The target is a YokE-like PH domain-containing protein from Bacillaceae, possibly a single domain of it. Its site combines a helical stretch with neighbouring strand and loop residues, and the binder is an antibody Fv.

Target sequence: MLYRHSYYCVTRSIHNGQQLYQEEECYLILSEDKITTDRNVFDLKHVFDMSYKDTVGLYGFLYLHTNKGVFSYNVKHAPDELIQIFHSLK

Starting design: VH: QVQLVQSGAEVKKPGASVKVSCKASGYTSGLHLNHWVRQAPGQGLEWMGRILIEEGSAKYAPRLQDRVTMTRDTSTSTVYMELSSLRSEDTAVYYCARGQILKPERQYWGQGTTVTVSS VL: DVVMTQSPLSLPVTLGQPASISCKSSQSPLYPSGVYKLNWFQQRPGQSPRRLIYELSKRSSGVPDRFSGSGSGTDFTLKISRVEAEDVGVYYCMQKLDGISTFGQGTRLEIK

The predicted pose of the binder on its target:
């Protein structure tokens, strides 16, 4: 494991006429040969790039650019170190 | 301040191997890439490969992949480059360069190691 | 295989005047995120190389602001706004693509 970054799975529901937000902390784990999330294992050869979009809201967005499309992850902290390590490998 | 100190000059015959060392005089935490770059007399720079020191994994220039091996000793902050099946065109100065991945603005270079391949 | 082509190969410049060195790549070092993996190096006479610029336009630590990098696609430029005597040497571009780095052939900068 070279690096681990927290991301958040957020669900929005309506309960008794009010919005309810539920948040689960998950981890994106970078190793030299793969990226592992709670739901996916990506071979690093098939992850072409990693990028981040800051927002004014609670979460920014981390993107994995892969051969199967773009995967988006909600993050509370800018994943600058994760992206730096990823780019040094690629 | 980090200094990279390389091993001394070498004279080799064609067909032999050479192993050059590069040691950091000081410690930095985190992940480090160590690159090897060579320069034949009167010629430009040629990238040979790099090693991720903490993992020991390397990537090599395709032209050299069959003959070059990069290794490290993390306990001594030393990396090694070994080039086999030497030819006269391998006569060059061999440089190591090292950077900490999370502090990309800083890069350190060794003093160079002259390798002469002659019959 | 990526080929990096520099021009000019020899660049005589008057002290205090600007200098510009071109580098063209056979394949773009642009990643989907918009990052260019393009570096510039300087080698003074008798010295080890040093990196001046990384990621197209970022200066390495201790590099004067008279050095700047720019470019897009496959065409890149190193500029020195005012050449000083200590700038004599050979300048190399280098790109990284898929973990493999490739240097240009070099540009010799001389004071005339």

Residues are numbered sequentially along each chain, and those of the binder are marked heavy or light. The heavy chain meets target L2, E32 and the helix from E81 to S88, while the light chain meets target D49, H87, S88 and K90. All structures and changes in binding described here are computed, not measured in a laboratory.

## Variant 1

Heavy L52W enlarges a leucine that rests against target L2. The variant ranks worse than the starting design, which remains the baseline. No reliable binding geometry emerges, so the cause can only be inferred: the indole may be too bulky for the space beside target L2.

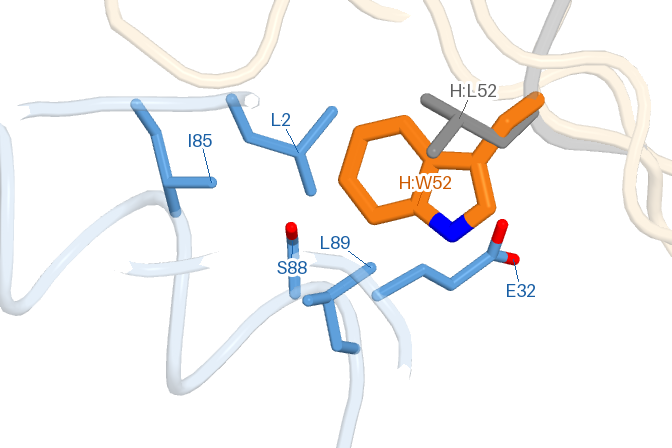
Heavy L52W laid onto the earlier pose, with the old side chain gray, the new one orange and target residues, including L2, E32 and I85, blue. Dashes in these pictures mark polar contacts in a single prediction; only those that persist from model to model count as bonds in the text.

## Variant 2

Heavy L52D, heavy L102Y and light P32Y replace residues that touch, respectively, target L2, the target helix at E81, Q84 and I85, and target D49. Computed binding goes down, and the binder cannot be placed with confidence. Aspartate is plausibly a poor partner for the nonpolar target L2, although its effect is not isolated.

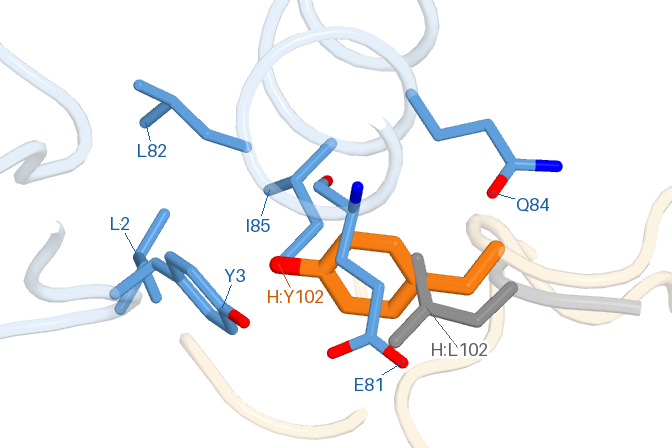
Heavy L102Y laid onto the earlier pose, near target E81, Q84 and I85.

## Variant 3

Heavy L31S, L52K and L102N exchange three leucines for polar residues. The first lies against target L2 and I85, the second against L2, and the third against E81, Q84 and I85. Predicted affinity falls, leaving the pose uncertain. Together the substitutions probably strip the hydrophobic cover from target L2 and I85.

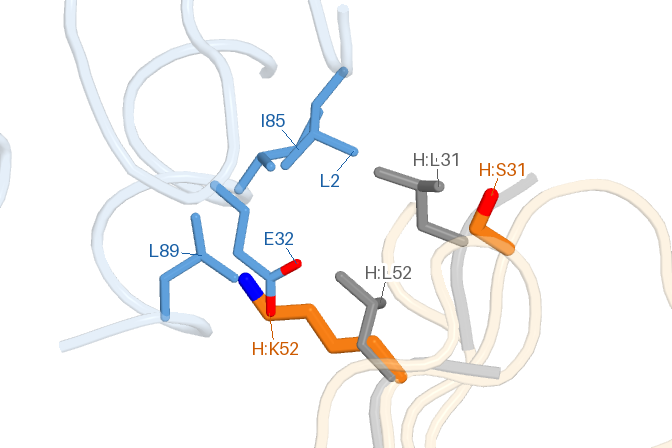
Heavy L31S and L52K superimposed on the earlier pose, with target L2, E32 and I85.

## Variant 4

Light V35H replaces a valine that only grazes target H87. This variant is a better predicted binder and becomes the baseline. The histidine packs against target H87, and light K37 gains a hydrogen bond to the backbone of target K90. The ring probably offers more reach and contact surface than valine.

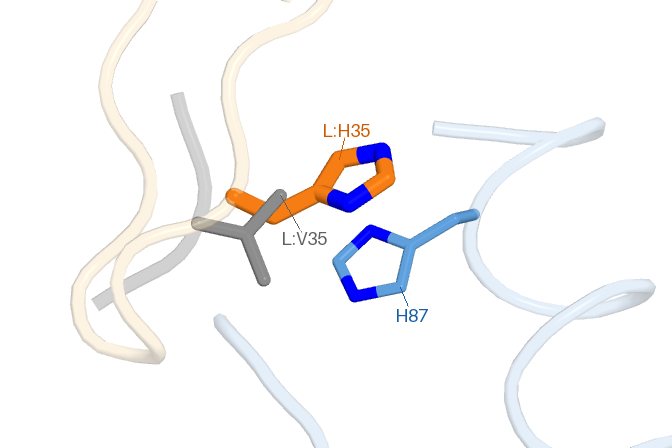
Light V35H beside target H87.

## Variant 5

Heavy L102Y alters the contact with target E81, Q84 and I85. Light Y31L removes a tyrosine that lies against target D49, H87 and K90 and hydrogen-bonds to the K90 backbone. The pair ranks worse. Heavy Y102 lacks the contact with target Q84, and light L31 retains only target D49. Either loss may matter, since leucine has no hydroxyl for the backbone bond and tyrosine may fit the helix less closely.

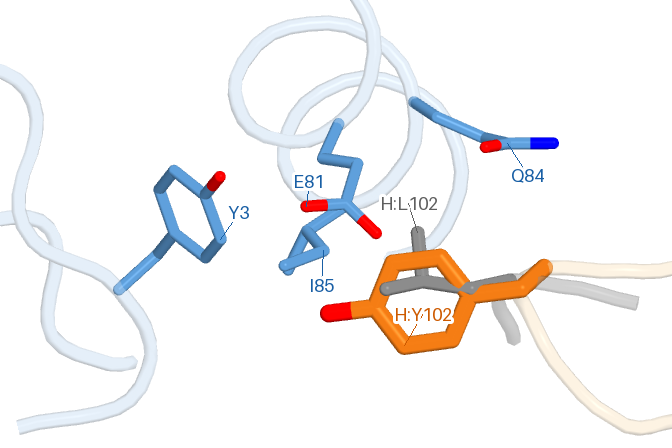
Heavy L102Y with target E81, Q84 and I85.

## Variant 6

Light P32I, H35K and K96Q change residues that respectively touch target D49, touch target H87, and hydrogen-bond to the backbone of target H87 and S88. Computed binding is essentially unchanged, and the baseline stays. All three form additional hydrogen bonds: light I32 to target D49, light K35 to target Q84 and H87, and light Q96 to target K90. However, light K37 loses its hold on target H87 and K90, which may cancel the gains.

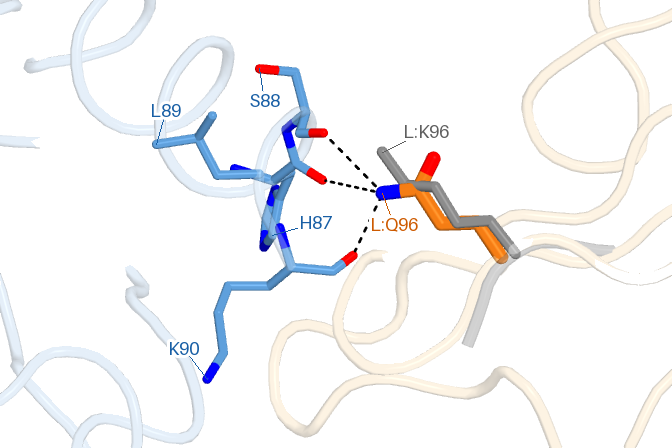
Light K96Q alongside target H87 to K90.

## Variant 7

Heavy L33F enlarges a residue resting on target S88, light H35V removes the ring against target H87, and light K96N shortens the side chain bonded to the backbone of target H87 and S88. The variant ranks about level and is not kept. Heavy F33 still meets target S88, but light V35 has no stable contact and light N96 merely brushes target K90. New backbone bonds, from light Y31 to target F48 and light D98 to target K90, may offset those lost between light S33 and target D49.

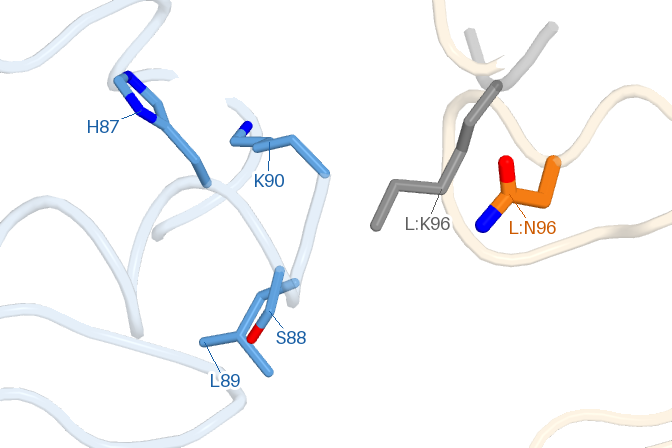
Light K96N with target H87, S88, L89 and K90.

## Variant 8

Heavy L33F, at target S88, and light K96N, at the backbone of target H87 and S88, now accompany heavy S57T, which replaces a serine hydrogen-bonded to target E32. Predicted affinity rises, and all three are carried forward. Threonine keeps the serine's bond. The backbone bonds gained in variant 7 recur, light Y31 also reaches target F86, and light S33 stays bonded to target D49, although light H35 loosens against target H87. The advantage over variant 7 could come from heavy T57, from retaining light H35, or from both.

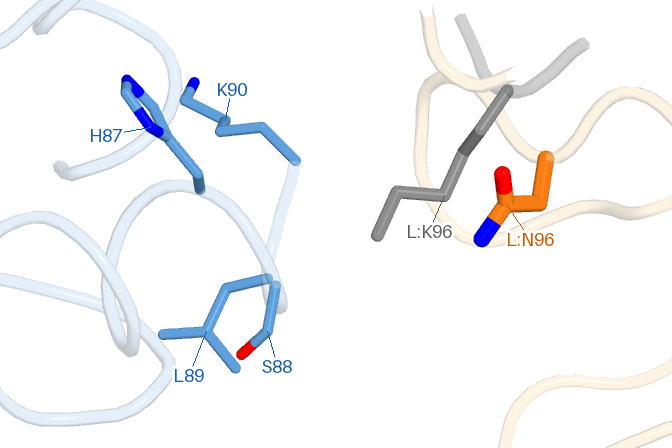
Light K96N beside the target segment H87 to K90.

## Variant 9

Heavy F33M, heavy L102P and light H35L alter, in turn, the packing on target S88, the packing on target E81, Q84 and I85, and a marginal contact with target H87. Computed binding goes down sharply, with no dependable pose. Proline may distort the heavy CDR3 loop while removing nonpolar surface, but the other substitutions could contribute.

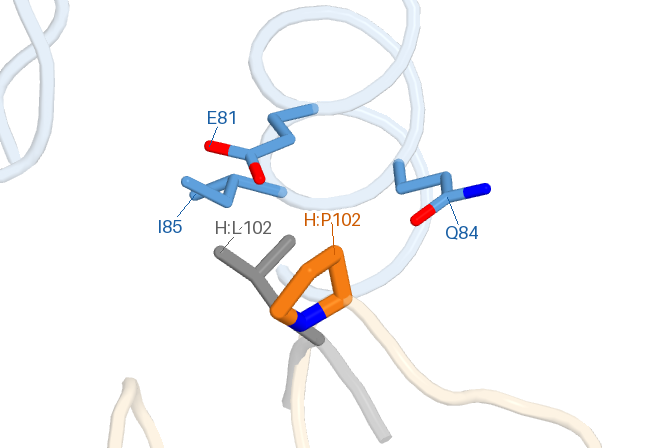
Heavy L102P near target E81, Q84 and I85.

## Variant 10

Light H35S shrinks the histidine that now only skims target H87. The result is a poorer predicted binder. Serine makes no persistent target contact, which suggests, as the valine comparison does, that a short side chain cannot usefully span this gap.

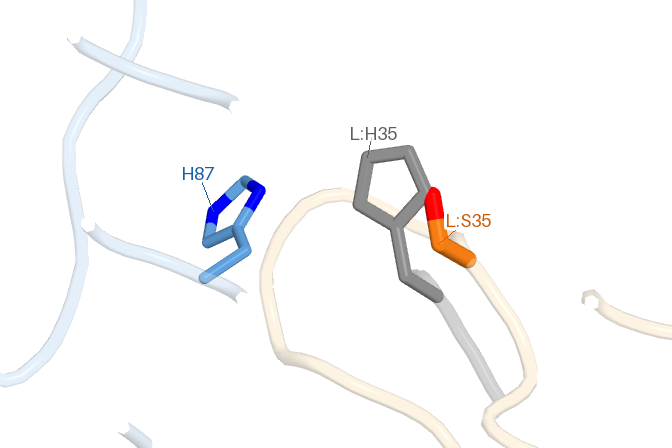
Light H35S and target H87.

## Variant 11

Heavy T57R puts a long, positive side chain in place of the threonine hydrogen-bonded to target E32. Predicted affinity falls. Arginine lies against target E32 and forms a salt bridge with target D33, but the original bond is gone. A short hydroxyl contact may be worth more here than an ion pair that restrains a flexible side chain.

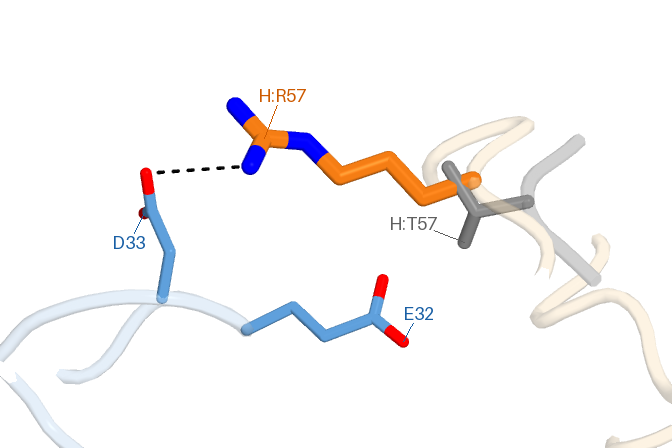
Heavy T57R with target E32 and D33.

## Variant 12

Heavy F33Y adds a hydroxyl to the ring on target S88, and heavy I101N replaces a residue that touches target I85 and bonds through its backbone to target Q84. Light Y31W enlarges the tyrosine set among target F86, H87 and K90 and bonded to the F48 backbone. The variant ranks far worse and has no trustworthy pose. Lost hydrophobic packing and crowding by the larger aromatic groups are both plausible causes.

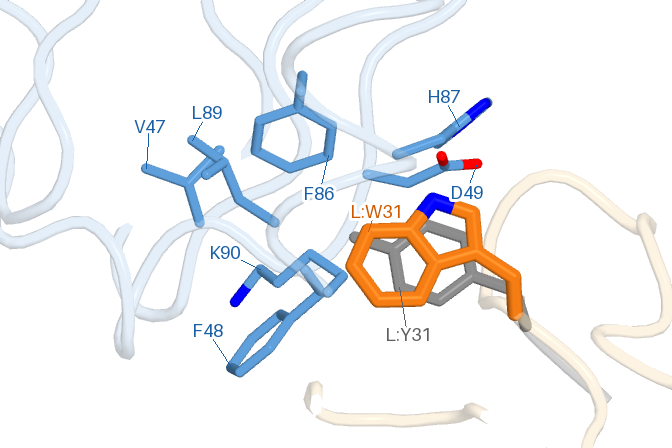
Light Y31W laid onto the earlier pose, among target F48, F86, H87 and K90.

## Variant 13

Heavy F33L and light N96K restore starting residues, alongside light H35K. The outgoing residues respectively rest on target S88, brush target K90 and brush target H87. Computed binding goes down. Light K96 regains its backbone bonds and light K35 packs against target H87, yet light Y31 loses its bond to target F48 and its packing on F86 and K90. The seating of this tyrosine may outweigh what the lysines add.

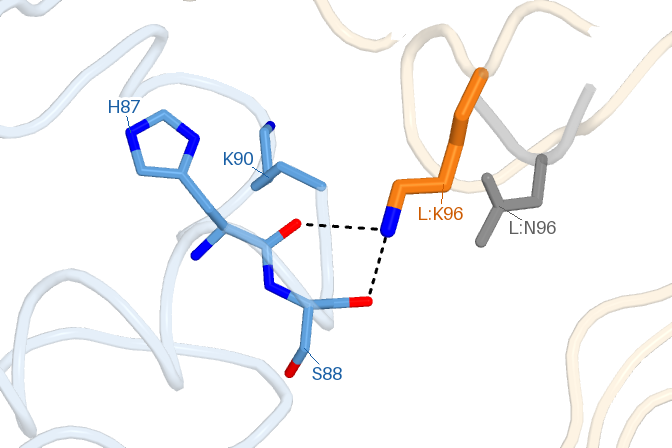
Light N96K with target H87, S88 and K90.

## Variant 14

Heavy L102H changes the leucine on target E81, Q84 and I85, light H35T the residue grazing target H87, and light K37S the lysine bonded to the backbone of target H87 and K90. This is a much poorer predicted binder, and its placement is unresolved. Histidine may be too polar for the helix contact, while both light-chain replacements may be too short to reach the target.

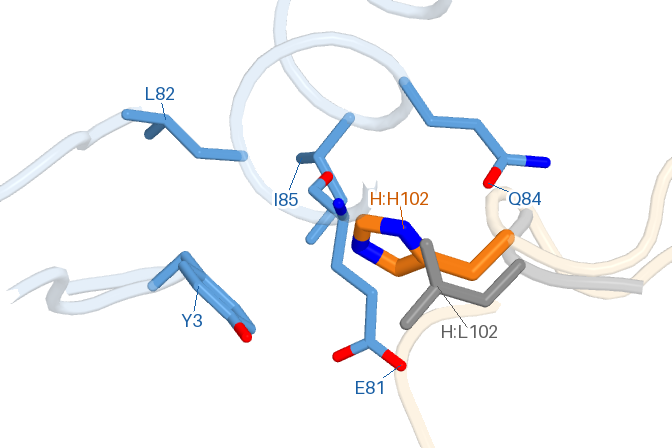
Heavy L102H overlaid on the earlier pose, near target E81, Q84 and I85.

## Variant 15

Heavy T57Y and L102H replace the partners of target E32 and of target E81, Q84 and I85. Light Y31K replaces the ring contacting target F48, F86, H87 and K90. Predicted affinity falls steeply, and no convincing complex is obtained. Three separate parts of the interface change at once, so the loss cannot be assigned to any one.

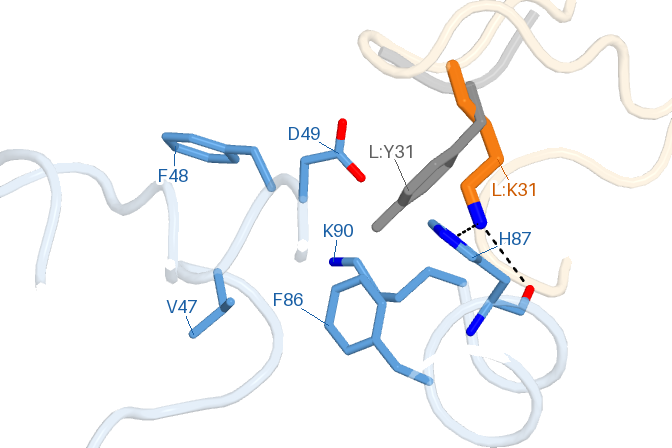
Light Y31K among target F48, D49, F86, H87 and K90.

## Variant 16

Heavy Q107E changes a residue without stable target contact, and light P32M replaces a proline that now scarcely meets target F48 and D49. The variant ranks better and becomes the baseline. Methionine packs against target F48, while heavy E107 still makes no lasting contact. A flexible, sulfur-containing side chain suits an aromatic neighbour and may explain the gain, though an indirect effect of the new charge is possible.

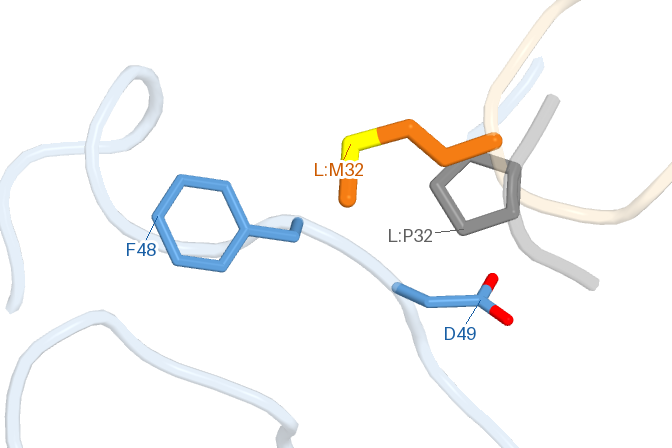
Light P32M beside target F48 and D49.

## Variant 17

Heavy R106H and light L30V alter residues that do not consistently touch the target, while light M32P removes the methionine on target F48. Computed binding goes down. The first two positions stay out of contact, light P32 and Y31 pack against target D49, and light Y31 loses its bond to the target F48 backbone. These shifts alone do not establish the cause.

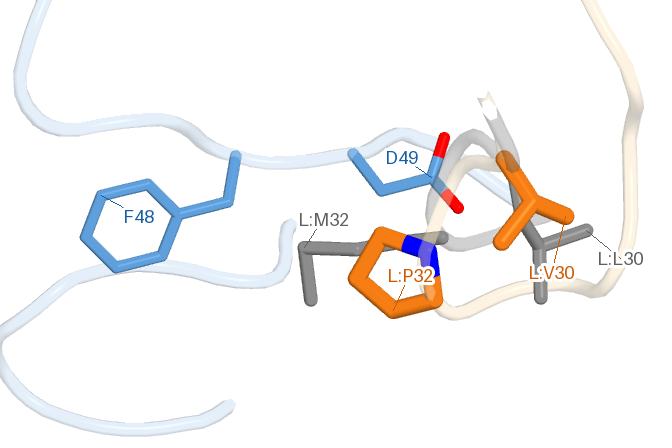
Light M32P and L30V near target F48 and D49, with the old binder laid onto the new pose.

## Variant 18

Light P29L joins light L30V and M32P. Of the outgoing residues, only the methionine has a steady partner, target F48. Predicted affinity rises, and all three are kept. Light P32 and Y31 again meet target D49, and the tyrosine now trades its backbone bond from target F48 to K90. Light L29 and V30 make no stable contact. The contrast with variant 17 points to light P29L, perhaps by reshaping the loop, or to retaining heavy R106.

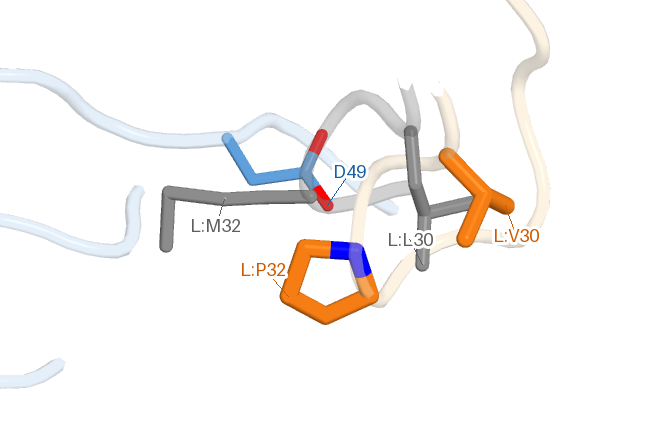
Light M32P and L30V near target D49, with the old binder laid onto the new pose.

## The resulting design and the target's preferences

Variant 18 is the best design overall and ranks far better than the start, with a confidently predicted interface. It carries heavy L33F, S57T and Q107E, and light P29L, L30V, V35H and K96N.

Final design: VH: QVQLVQSGAEVKKPGASVKVSCKASGYTSGLHFNHWVRQAPGQGLEWMGRILIEEGTAKYAPRLQDRVTMTRDTSTSTVYMELSSLRSEDTAVYYCARGQILKPEREYWGQGTTVTVSS VL: DVVMTQSPLSLPVTLGQPASISCKSSQSLVYPSGHYKLNWFQQRPGQSPRRLIYELSKRSSGVPDRFSGSGSGTDFTLKISRVEAEDVGVYYCMQNLDGISTFGQGTRLEIK

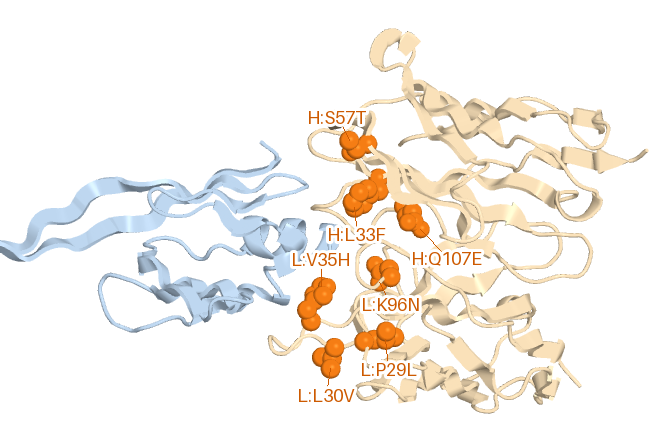
The final complex, with the target pale blue, the binder pale orange and side chains that differ from the start as orange spheres.

On the heavy chain, the predictions favor aliphatic side chains at L31, L52, I101 and L102, which cover target L2 and the helix around I85. They also favor a small hydroxyl residue at heavy 57, facing target E32. Heavy F33, on target S88, and light N96 are supported only in combination with other substitutions.

On the light chain, they favor a tyrosine at 31 that packs by target H87 and K90 and bonds to the target backbone, together with histidine at 35 beside target H87. Hydrogen bonds from light S33 to target D49, light K37 to target H87 and light D98 to target K90 complete the interface.

The predictions argue against tryptophan at heavy 52, arginine at heavy 57 and short side chains at light 35, each tested alone. Every variant that replaces heavy L102 or light Y31, or puts a charge at heavy 52, also ranks worse, although those substitutions always come with others. Additional polar contacts do not reliably raise predicted affinity when existing contacts are lost in exchange.